# Varying an antibody interface against a phage tail assembly chaperone

The target was the phage XkdN-like tail assembly chaperone protein (TAC): MSKTEIIGQATPEQIQEWKGKNGGVIFKITVTDKEEKKHVCYLRKPRRKDISAASVAARVDQLKFNETLMRQCWLGGDPEIRTDDDLFLAASGQVADIVEVAEAELEKL

The starting binder was an antibody Fv with heavy and light chains: VH: QITLKESGPTLVKPTQTLTLTCTFSGFSLSTSVVTPSWIRQPPGKALEWLASIKRSDGKSYNPSLKSRLTVTKDTSKNQVVLTMTNMDPVDTATYYCARGTFDMILYWGQGTLVTVSS VL: DIQMTQSPSSLSTSVGDRVTITCRASQDIDDHLAWYQQKPGKAPKLLIYDATDLLSGVASRFSGSGSGTDFTFTISSLQPEDVATYFCQQEDTRLLTFGQGTKLEIK

Predicted starting complex, target first:
Amino acid sequence: MSKTEIIGQATPEQIQEWKGKNGGVIFKITVTDKEEKKHVCYLRKPRRKDISAASVAARVDQLKFNETLMRQCWLGGDPEIRTDDDLFLAASGQVADIVEVAEAELEKL
Amino acid sequence: QITLKESGPTLVKPTQTLTLTCTFSGFSLSTSVVTPSWIRQPPGKALEWLASIKRSDGKSYNPSLKSRLTVTKDTSKNQVVLTMTNMDPVDTATYYCARGTFDMILYWGQGTLVTVSS
Amino acid sequence: DIQMTQSPSSLSTSVGDRVTITCRASQDIDDHLAWYQQKPGKAPKLLIYDATDLLSGVASRFSGSGSGTDFTFTISSLQPEDVATYFCQQEDTRLLTFGQGTKLEIK
Repeated sequence: MSKTEIIGQATPEQIQEWKGKNGGVIFKITVTDKEEKKHVCYLRKPRRKDISAASVAARVDQLKFNETLMRQCWLGGDPEIRTDDDLFLAASGQVADIVEVAEAELEKL
Repeated sequence: QITLKESGPTLVKPTQTLTLTCTFSGFSLSTSVVTPSWIRQPPGKALEWLASIKRSDGKSYNPSLKSRLTVTKDTSKNQVVLTMTNMDPVDTATYYCARGTFDMILYWGQGTLVTVSS
Repeated sequence: DIQMTQSPSSLSTSVGDRVTITCRASQDIDDHLAWYQQKPGKAPKLLIYDATDLLSGVASRFSGSGSGTDFTFTISSLQPEDVATYFCQQEDTRLLTFGQGTKLEIK
């Protein structure tokens, strides 16, 4: 079955391994480039300390928040999402959404 | 360089409504995940948190003051606005705009002294 | 609401002395506690976050310890420029509460 190829897609076995090591929840970021190709990466749930480190990094350059968070929580996928300017900026909304989910869970505790 | 600047009246009469504006530079309220807050400090007294507003427009208020407070944002102007009704002389304080995450308030404005007197 | 009790309310000591300030939370707040320095006429400055993490650029003589309900802020060797008021601050469930402050002076 031919489907649009997804760059950075993990195997089902890798995804299950990551979930097992990270409390059952991981996040997938998907971005689409100018050629309509999809790029994906996988992050573990940010911890309070990951968000704090990203906030400190953002003191110098606001773009450092997303870079630091993605580096700290990175499980795998297409590394160009972190290094290609267009893919990196395209991912920023999903990074913000992941942080908001993590913050909401931390507030319950 | 990130900066926060409070603007608004410095003298308010009892019963009037205070409106303060914080203008942010060096980052965008529409894309930043950090949370703007309003915090006040009466002369010689402790800091008191008033309100916060998230990127998602989620709002939090000090429960003891909630009925008097409204916080809003205008992302096109990169501004956050605090409204506090029914001012009283005990509300005389320096009002700070701030931003941070969790217990990390990394940026504070210089503050504006608001005096409430007849 | 979580109440923060900070002590002492004021402290006068000598250059080079070790300074200890404590904050007690009315309930368990894990390590969600920050320490601020405030000089007269100025906004507070964050020194320590998450109870023990020193913000980069802050002098190594400052440290924090504790978790749960009891927290300690330490200046290992007081310097003249450390004269200020120090506040603890907790964050829980999007609510922020500050300690009453400790005014630190040099004899």

Numbering is sequential along each chain. Binder residues are marked heavy or light, and all others belong to the target.

The site was largely helical. Basic Arg48 and Lys49 faced binder carboxylates, while acidic Asp97, Glu100 and Glu107 faced basic side chains. The third heavy loop, CDR-H3, lay against Ile51, Ser52 and Ser55 and reached Arg59 and Gln62. All structures and outcomes here were computed, and none was measured in a laboratory.

Each variant was built on the working design, the best so far, beginning with the starting binder.

## 1. Heavy Arg55Tyr + light His32Gln

This pair was evaluated first, and the resulting binder was predicted to be far looser than the working design. Heavy Arg55 had formed salt bridges with Asp97 and Glu100, and light His32 had rested against Arg48. Tyrosine cannot supply that positive charge, but the variant could not be placed reliably on the target, so the cause remained uncertain.

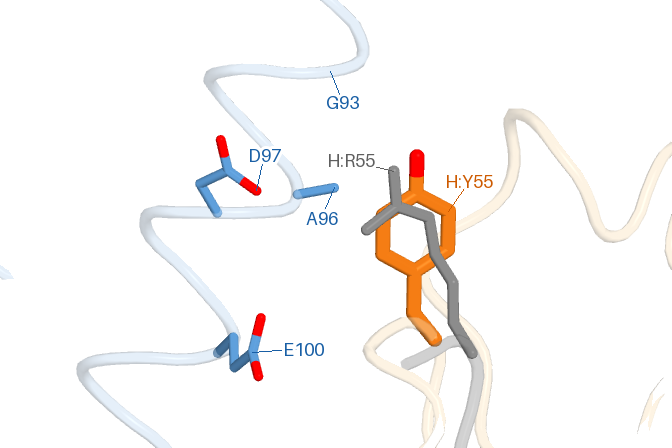
Heavy Arg55Tyr is shown with the old side chain gray, the new one orange, and target Ala96, Asp97 and Glu100 blue. The close-ups each come from a single predicted structure, whose polar contacts are dashed; a bond that most other predictions lack is treated as absent in the text.

## 2. Heavy Phe102Tyr + light Asp50Gly

Relative to the working design, these replacements made the predicted interaction far weaker. Heavy Phe102 had nestled among Arg48, Ile51, Glu103 and Leu106, while light Asp50 had paired with Arg48 and Lys49. Again no dependable structure emerged, leaving both the added hydroxyl and the missing carboxylate as possible causes.

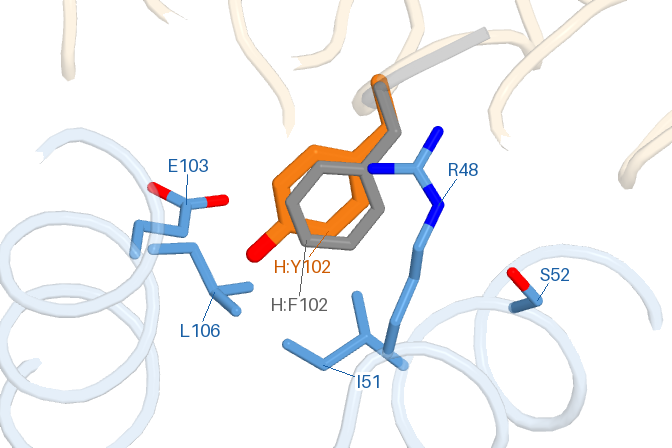
Heavy Phe102Tyr is shown among target Arg48, Ile51, Glu103 and Leu106.

## 3. Heavy Leu106Thr + light Glu91Met

With this pair on the binder, predicted binding rose sharply. Heavy Thr106 kept leucine's contacts with Ser55 and Arg59, and light Met91 exchanged a salt bridge to Arg48 for a backbone hydrogen bond. Heavy Arg99 also gained a hydrogen bond to the Ala58 backbone. The small, polar threonine may have suited its polar neighbours, and Arg48 had other acidic partners, but the two effects could not be separated. Both replacements were carried forward.

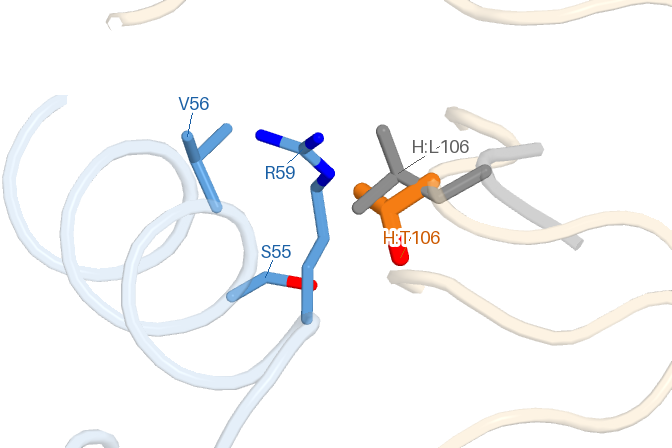
Heavy Leu106Thr is shown beside target Ser55, Val56 and Arg59.

## 4. Heavy Arg99Asp + light Arg94Tyr

This variant was predicted to be a much looser binder than the working design. Heavy Arg99 had hydrogen-bonded to Ala58 and Gln62, whereas the short aspartate made no lasting contact. Light Tyr94 still lay against Glu107 and Leu109 but lacked the salt bridge to Glu107 and the backbone bond to Lys108. Losses on either chain could have contributed.

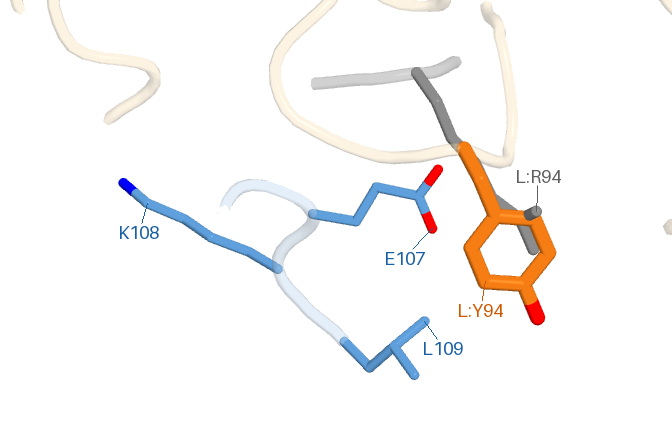
Light Arg94Tyr is shown with target Glu107, Lys108 and Leu109.

## 5. Heavy Phe102Leu + heavy Asp103Met

Relative to the working design, this pair strengthened the modelled interaction. Heavy Leu102 recovered contacts with Arg48 and Ile51 that phenylalanine had lost in variant 3. Heavy Met103 gave up a salt bridge to Arg48 and leaned on Glu107, while heavy Thr101 gained contact with Ser55 and Phe65. A better-seated loop may have outweighed the lost charge pairing. Both replacements joined the working design.

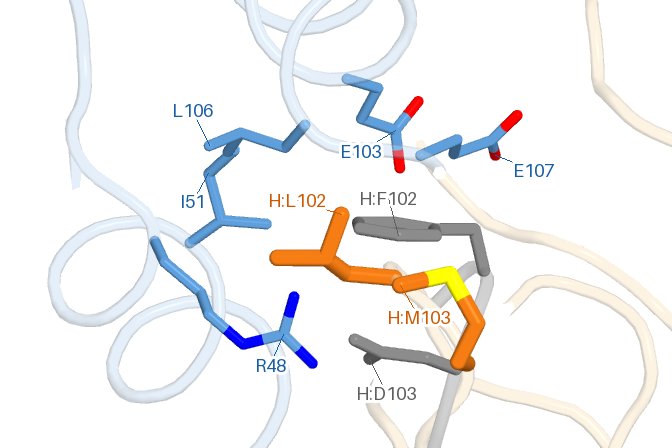
Heavy Phe102Leu + heavy Asp103Met is shown with target Arg48, Ile51, Leu106 and Glu107.

## 6. Heavy Thr101Ala + heavy Thr106Asp

With these replacements, predicted binding fell steeply. Heavy Thr101 had hydrogen-bonded to Ser55 and packed against Phe65, both of which alanine only grazed. Heavy Asp106 retained its contact with Arg59 and formed a hydrogen bond to Ser55. Unfilled space near Phe65, or the cost of stripping water from the new carboxylate, might explain the decline.

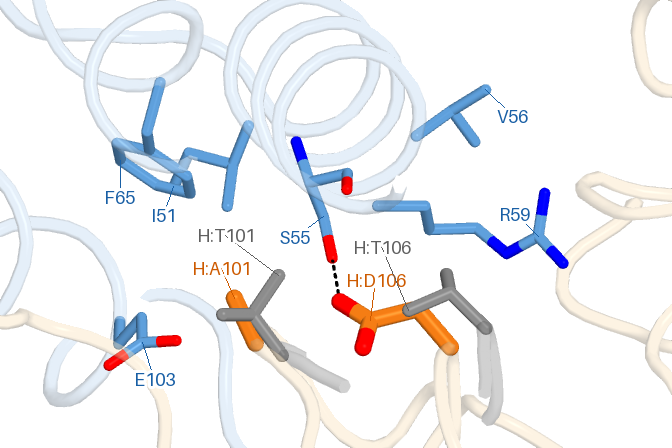
Heavy Thr101Ala + heavy Thr106Asp is shown with target Ile51, Ser55, Arg59 and Phe65.

## 7. Heavy Gly100Thr + light His32Glu

The binder carrying this pair was predicted to be far looser than the working design. Light Glu32 formed a salt bridge to Arg48 in place of histidine's hydrogen bond and packing. Heavy Gly100 had just brushed Ser55, and threonine found no steady partner. The binder shifted, losing hydrogen bonds to Ser55 and Ala58, perhaps because the loop could not accommodate a branched residue in place of glycine.

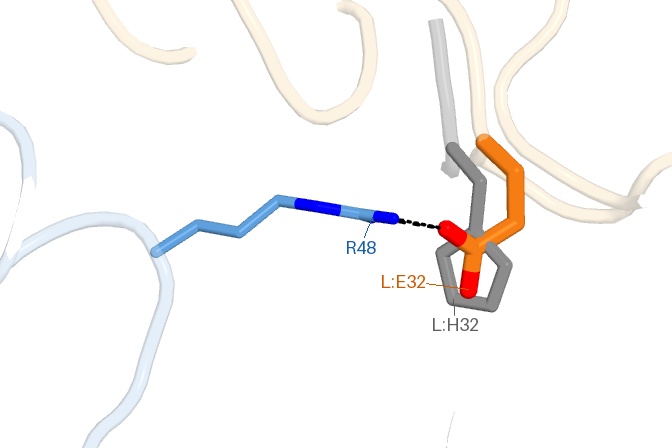
Light His32Glu is shown at target Arg48, with the old binder superimposed on the new pose.

## 8. Heavy Lys54Leu + heavy Arg55Lys + light Asp30Gly

Relative to the working design, this set made the predicted interaction much weaker. Heavy Leu54 lost the salt bridge to Glu107, and heavy Lys55, though still positive, lost those to Asp97 and Glu100. Light Asp30 had barely reached Lys108, so glycine removed little direct contact. Lysine presumably lacked the reach and forked tip that had let arginine engage both acids.

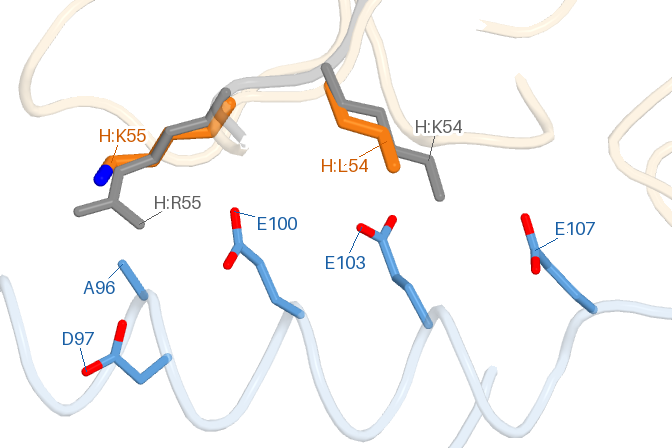
Heavy Lys54Leu + heavy Arg55Lys is shown with target Asp97, Glu100, Glu103 and Glu107.

## 9. Heavy Arg55His + heavy Met103Asn + light Tyr49His

With these replacements on the binder, computed binding dropped sharply. Heavy His55 touched Glu100 but formed no salt bridges, as expected of a shorter, mostly neutral side chain. Heavy Asn103 scarcely reached Glu107, and light His49 kept Val56 but lost Ser52. The penalty may have been shared among all three sites.

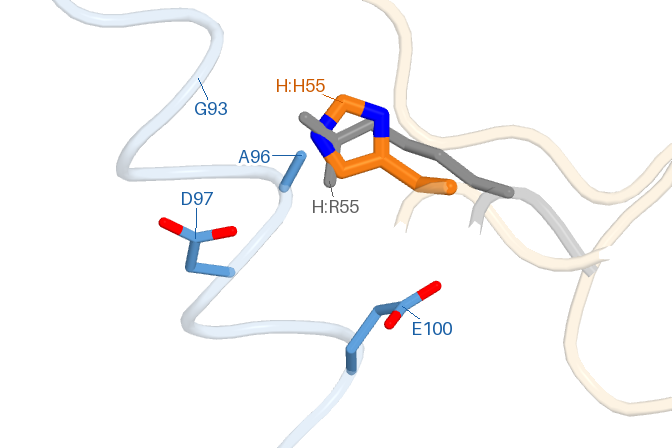
Heavy Arg55His is shown beside target Ala96, Asp97 and Glu100.

## 10. Heavy Ser32Asp + heavy Ser60Asp

This variant was predicted to bind about as tightly as the working design, and it was not adopted. Heavy Asp32 lay against Gln62 as serine had, and heavy position 60 made no regular contact in either form. The added charges apparently found little to attract or repel.

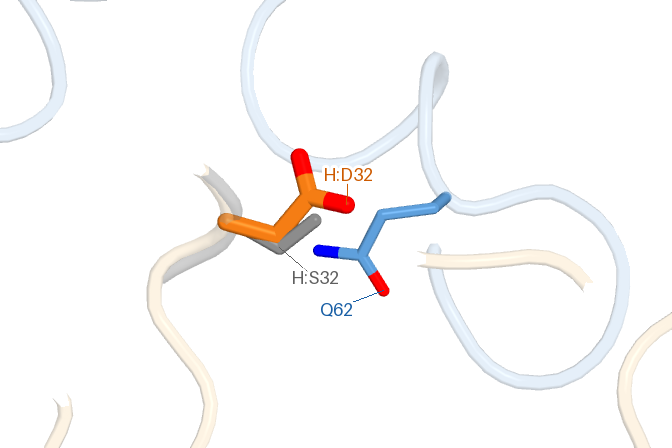
Heavy Ser32Asp is shown beside target Gln62.

## 11. Heavy Arg55Phe + heavy Ser56Gly + light Arg94Gln

Relative to the working design, this set weakened the modelled interaction. Heavy Phe55 kept contact with Ala96 but could not pair with Asp97 or Glu100. Heavy position 56 remained marginal, and light Gln94 preserved the backbone bond to Lys108 while losing Leu109. Every variant lacking heavy Arg55 had now fared worse, which suggested that its salt bridges mattered, although it was never replaced alone.

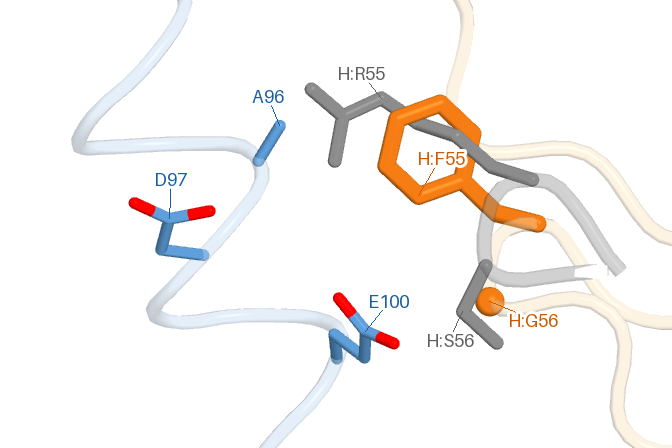
Heavy Arg55Phe + heavy Ser56Gly is shown with target Ala96, Asp97 and Glu100.

## 12. Heavy Ser32Asp + light Arg94Tyr

With this pair, predicted binding stayed roughly level, and the working design stood. Heavy Asp32 again met Gln62, while light Tyr94 traded contacts with Lys108 and Leu109 for packing against Glu107. This tolerance of tyrosine hinted that heavy Arg99Asp had been the costlier part of variant 4.

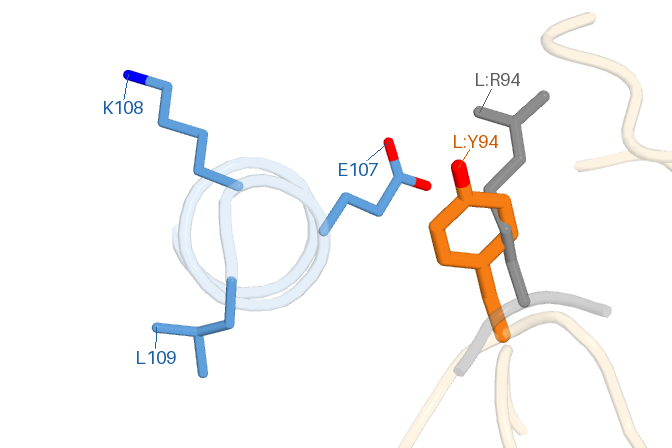
Light Arg94Tyr is shown beside target Glu107, Lys108 and Leu109.

## 13. Heavy Met104Leu + light Arg94Tyr

The resulting binder was predicted to be about as tight as the working design, which was kept. Heavy Leu104 covered Ser52 as the similarly sized methionine had, and light Tyr94 again settled on Glu107. As in variant 12, heavy Thr101 exchanged Ser55 and Phe65 for Ile51, suggesting that its hydrogen bond was dispensable.

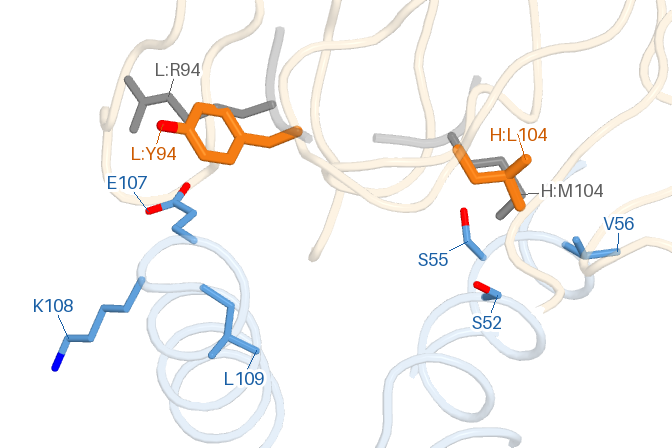
Heavy Met104Leu + light Arg94Tyr is shown with target Ser52, Glu107, Lys108 and Leu109.

## 14. Heavy Val33Phe + heavy Arg99Asp

Relative to the working design, this pair made the predicted interaction far weaker. Heavy Val33 had fitted against nonpolar Phe65, Ala96 and Val99; the bulkier phenylalanine left Ala96 and extended to Glu100 and Glu103. Heavy Asp99 again forfeited the bonds to Ala58 and Gln62. Its presence in a second large decline cast suspicion on it, without clearing the phenylalanine.

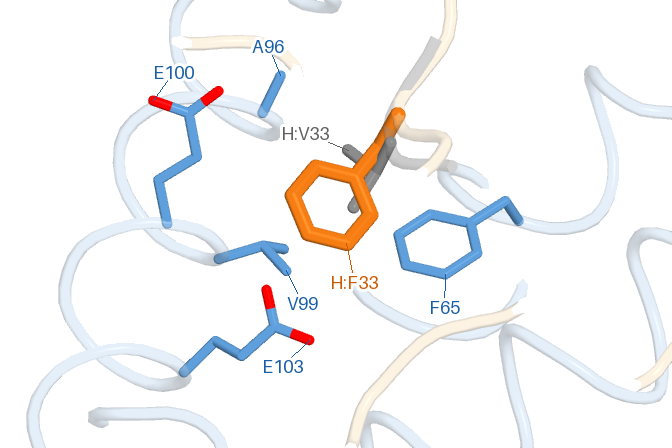
Heavy Val33Phe is shown among target Phe65, Ala96, Val99, Glu100 and Glu103.

## 15. Heavy Leu102Glu + light Leu55Thr

With these replacements, computed binding was essentially flat, and neither was retained. Heavy Glu102 lost leucine's packing on Arg48, Ile51 and Leu106 and put a negative charge near Glu103. Light Thr55 largely withdrew from Val56 and Arg59. New hydrogen bonds from light Ser56 to Arg59 and from light Asp92 to Arg48 may have compensated, but the contacts did not fully explain the result.

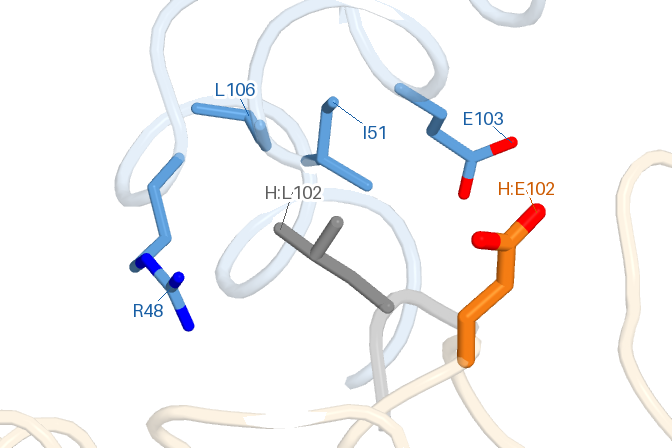
Heavy Leu102Glu is shown among target Arg48, Ile51, Glu103 and Leu106.

## 16. Heavy Thr106Leu + light Met91Ile

This variant was predicted to bind more loosely than the working design. The restored heavy Leu106 added contact with Val56 but lacked the backbone hydrogen bond to Arg59 that threonine had by then acquired. Light Ile91 kept the backbone bond to Arg48, while heavy Thr101 lost packing on Ser55 and Phe65. Like variant 3, this fitted a preference for heavy Thr106, but the same two positions had changed together both times.

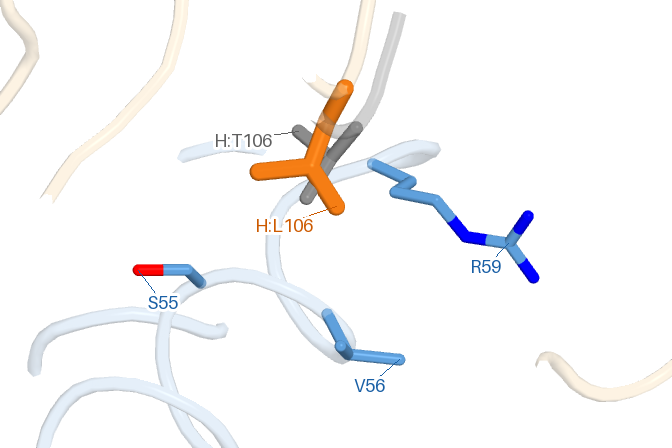
Heavy Thr106Leu is shown beside target Ser55, Val56 and Arg59.

## 17. Heavy Ser32Asp + heavy Thr101Val + heavy Met104Leu

Relative to the working design, this set strengthened the predicted interaction. Heavy Val101, with a methyl group in place of threonine's hydroxyl, gave up the Ser55 hydrogen bond and packed against Ile51, Ser55 and Phe65 at once. Heavy Asp32 and heavy Leu104 preserved the contacts with Gln62 and Ser52, respectively. Both had appeared in neutral variants, so better nonpolar packing was a plausible explanation, though valine was not tested alone. All three were carried forward.

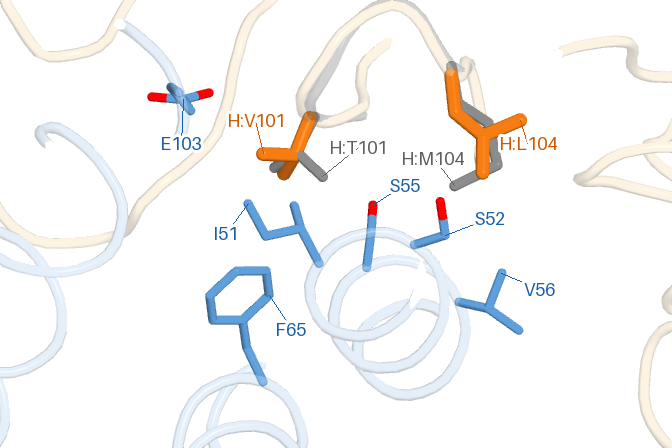
Heavy Thr101Val + heavy Met104Leu is shown with target Ile51, Ser52, Ser55 and Phe65.

## 18. Heavy Arg99Lys + light Arg94Lys

With both lysines in place, predicted binding changed little, and the working design was retained. Heavy Lys99 kept the hydrogen bond to the Ala58 backbone but lost Gln62. Light Lys94 held Lys108 and Leu109 but released Glu107. A long, basic side chain apparently sufficed at each position.

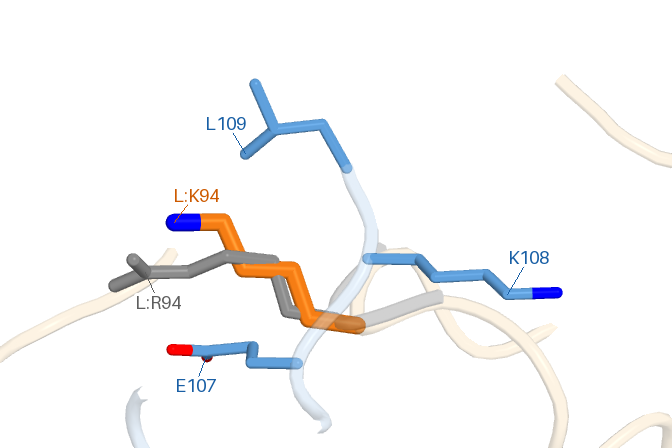
Light Arg94Lys is shown with target Glu107, Lys108 and Leu109.

## The final design and what the target favored

Variant 17 was the best overall, with a confidently modelled interface and far stronger predicted binding than the start. It carried heavy Ser32Asp + Thr101Val + Phe102Leu + Asp103Met + Met104Leu + Leu106Thr, together with light Glu91Met.

Its sequence was: VH: QITLKESGPTLVKPTQTLTLTCTFSGFSLSTDVVTPSWIRQPPGKALEWLASIKRSDGKSYNPSLKSRLTVTKDTSKNQVVLTMTNMDPVDTATYYCARGVLMLITYWGQGTLVTVSS VL: DIQMTQSPSSLSTSVGDRVTITCRASQDIDDHLAWYQQKPGKAPKLLIYDATDLLSGVASRFSGSGSGTDFTFTISSLQPEDVATYFCQQMDTRLLTFGQGTKLEIK

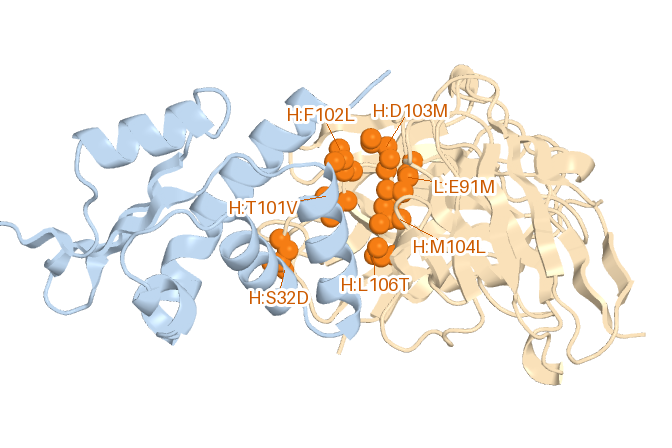
The final complex is shown with the target pale blue, the binder pale orange, and side chains that differ from the start as orange spheres.

Because replacements always came in groups, preferences at single positions remained inferences. At the centre, the predictions favored a largely aliphatic CDR-H3: heavy Val101 against Ile51 and Phe65, heavy Leu102 and heavy Met103 beside it, and leucine or methionine at heavy 104 over Ser52. Small, polar heavy Thr106 near Arg59 was favored together with uncharged light Met91.

Around this core, the predictions favored keeping heavy Arg55 opposite Asp97 and Glu100, a long basic residue at heavy 99 reaching Ala58, and compact heavy Val33 on the nonpolar patch. Light Asp31 and light Asp50 paired with Lys49, and light His32 held Arg48. Heavy 32 and light 94 were more permissive, and heavy 102 accepted glutamate in one combination.

The predictions argued against replacing heavy Arg55, even with lysine, and against aspartate at heavy 99. They also disfavored the combinations that enlarged heavy Gly100, trimmed heavy 101 to alanine or removed light Asp50.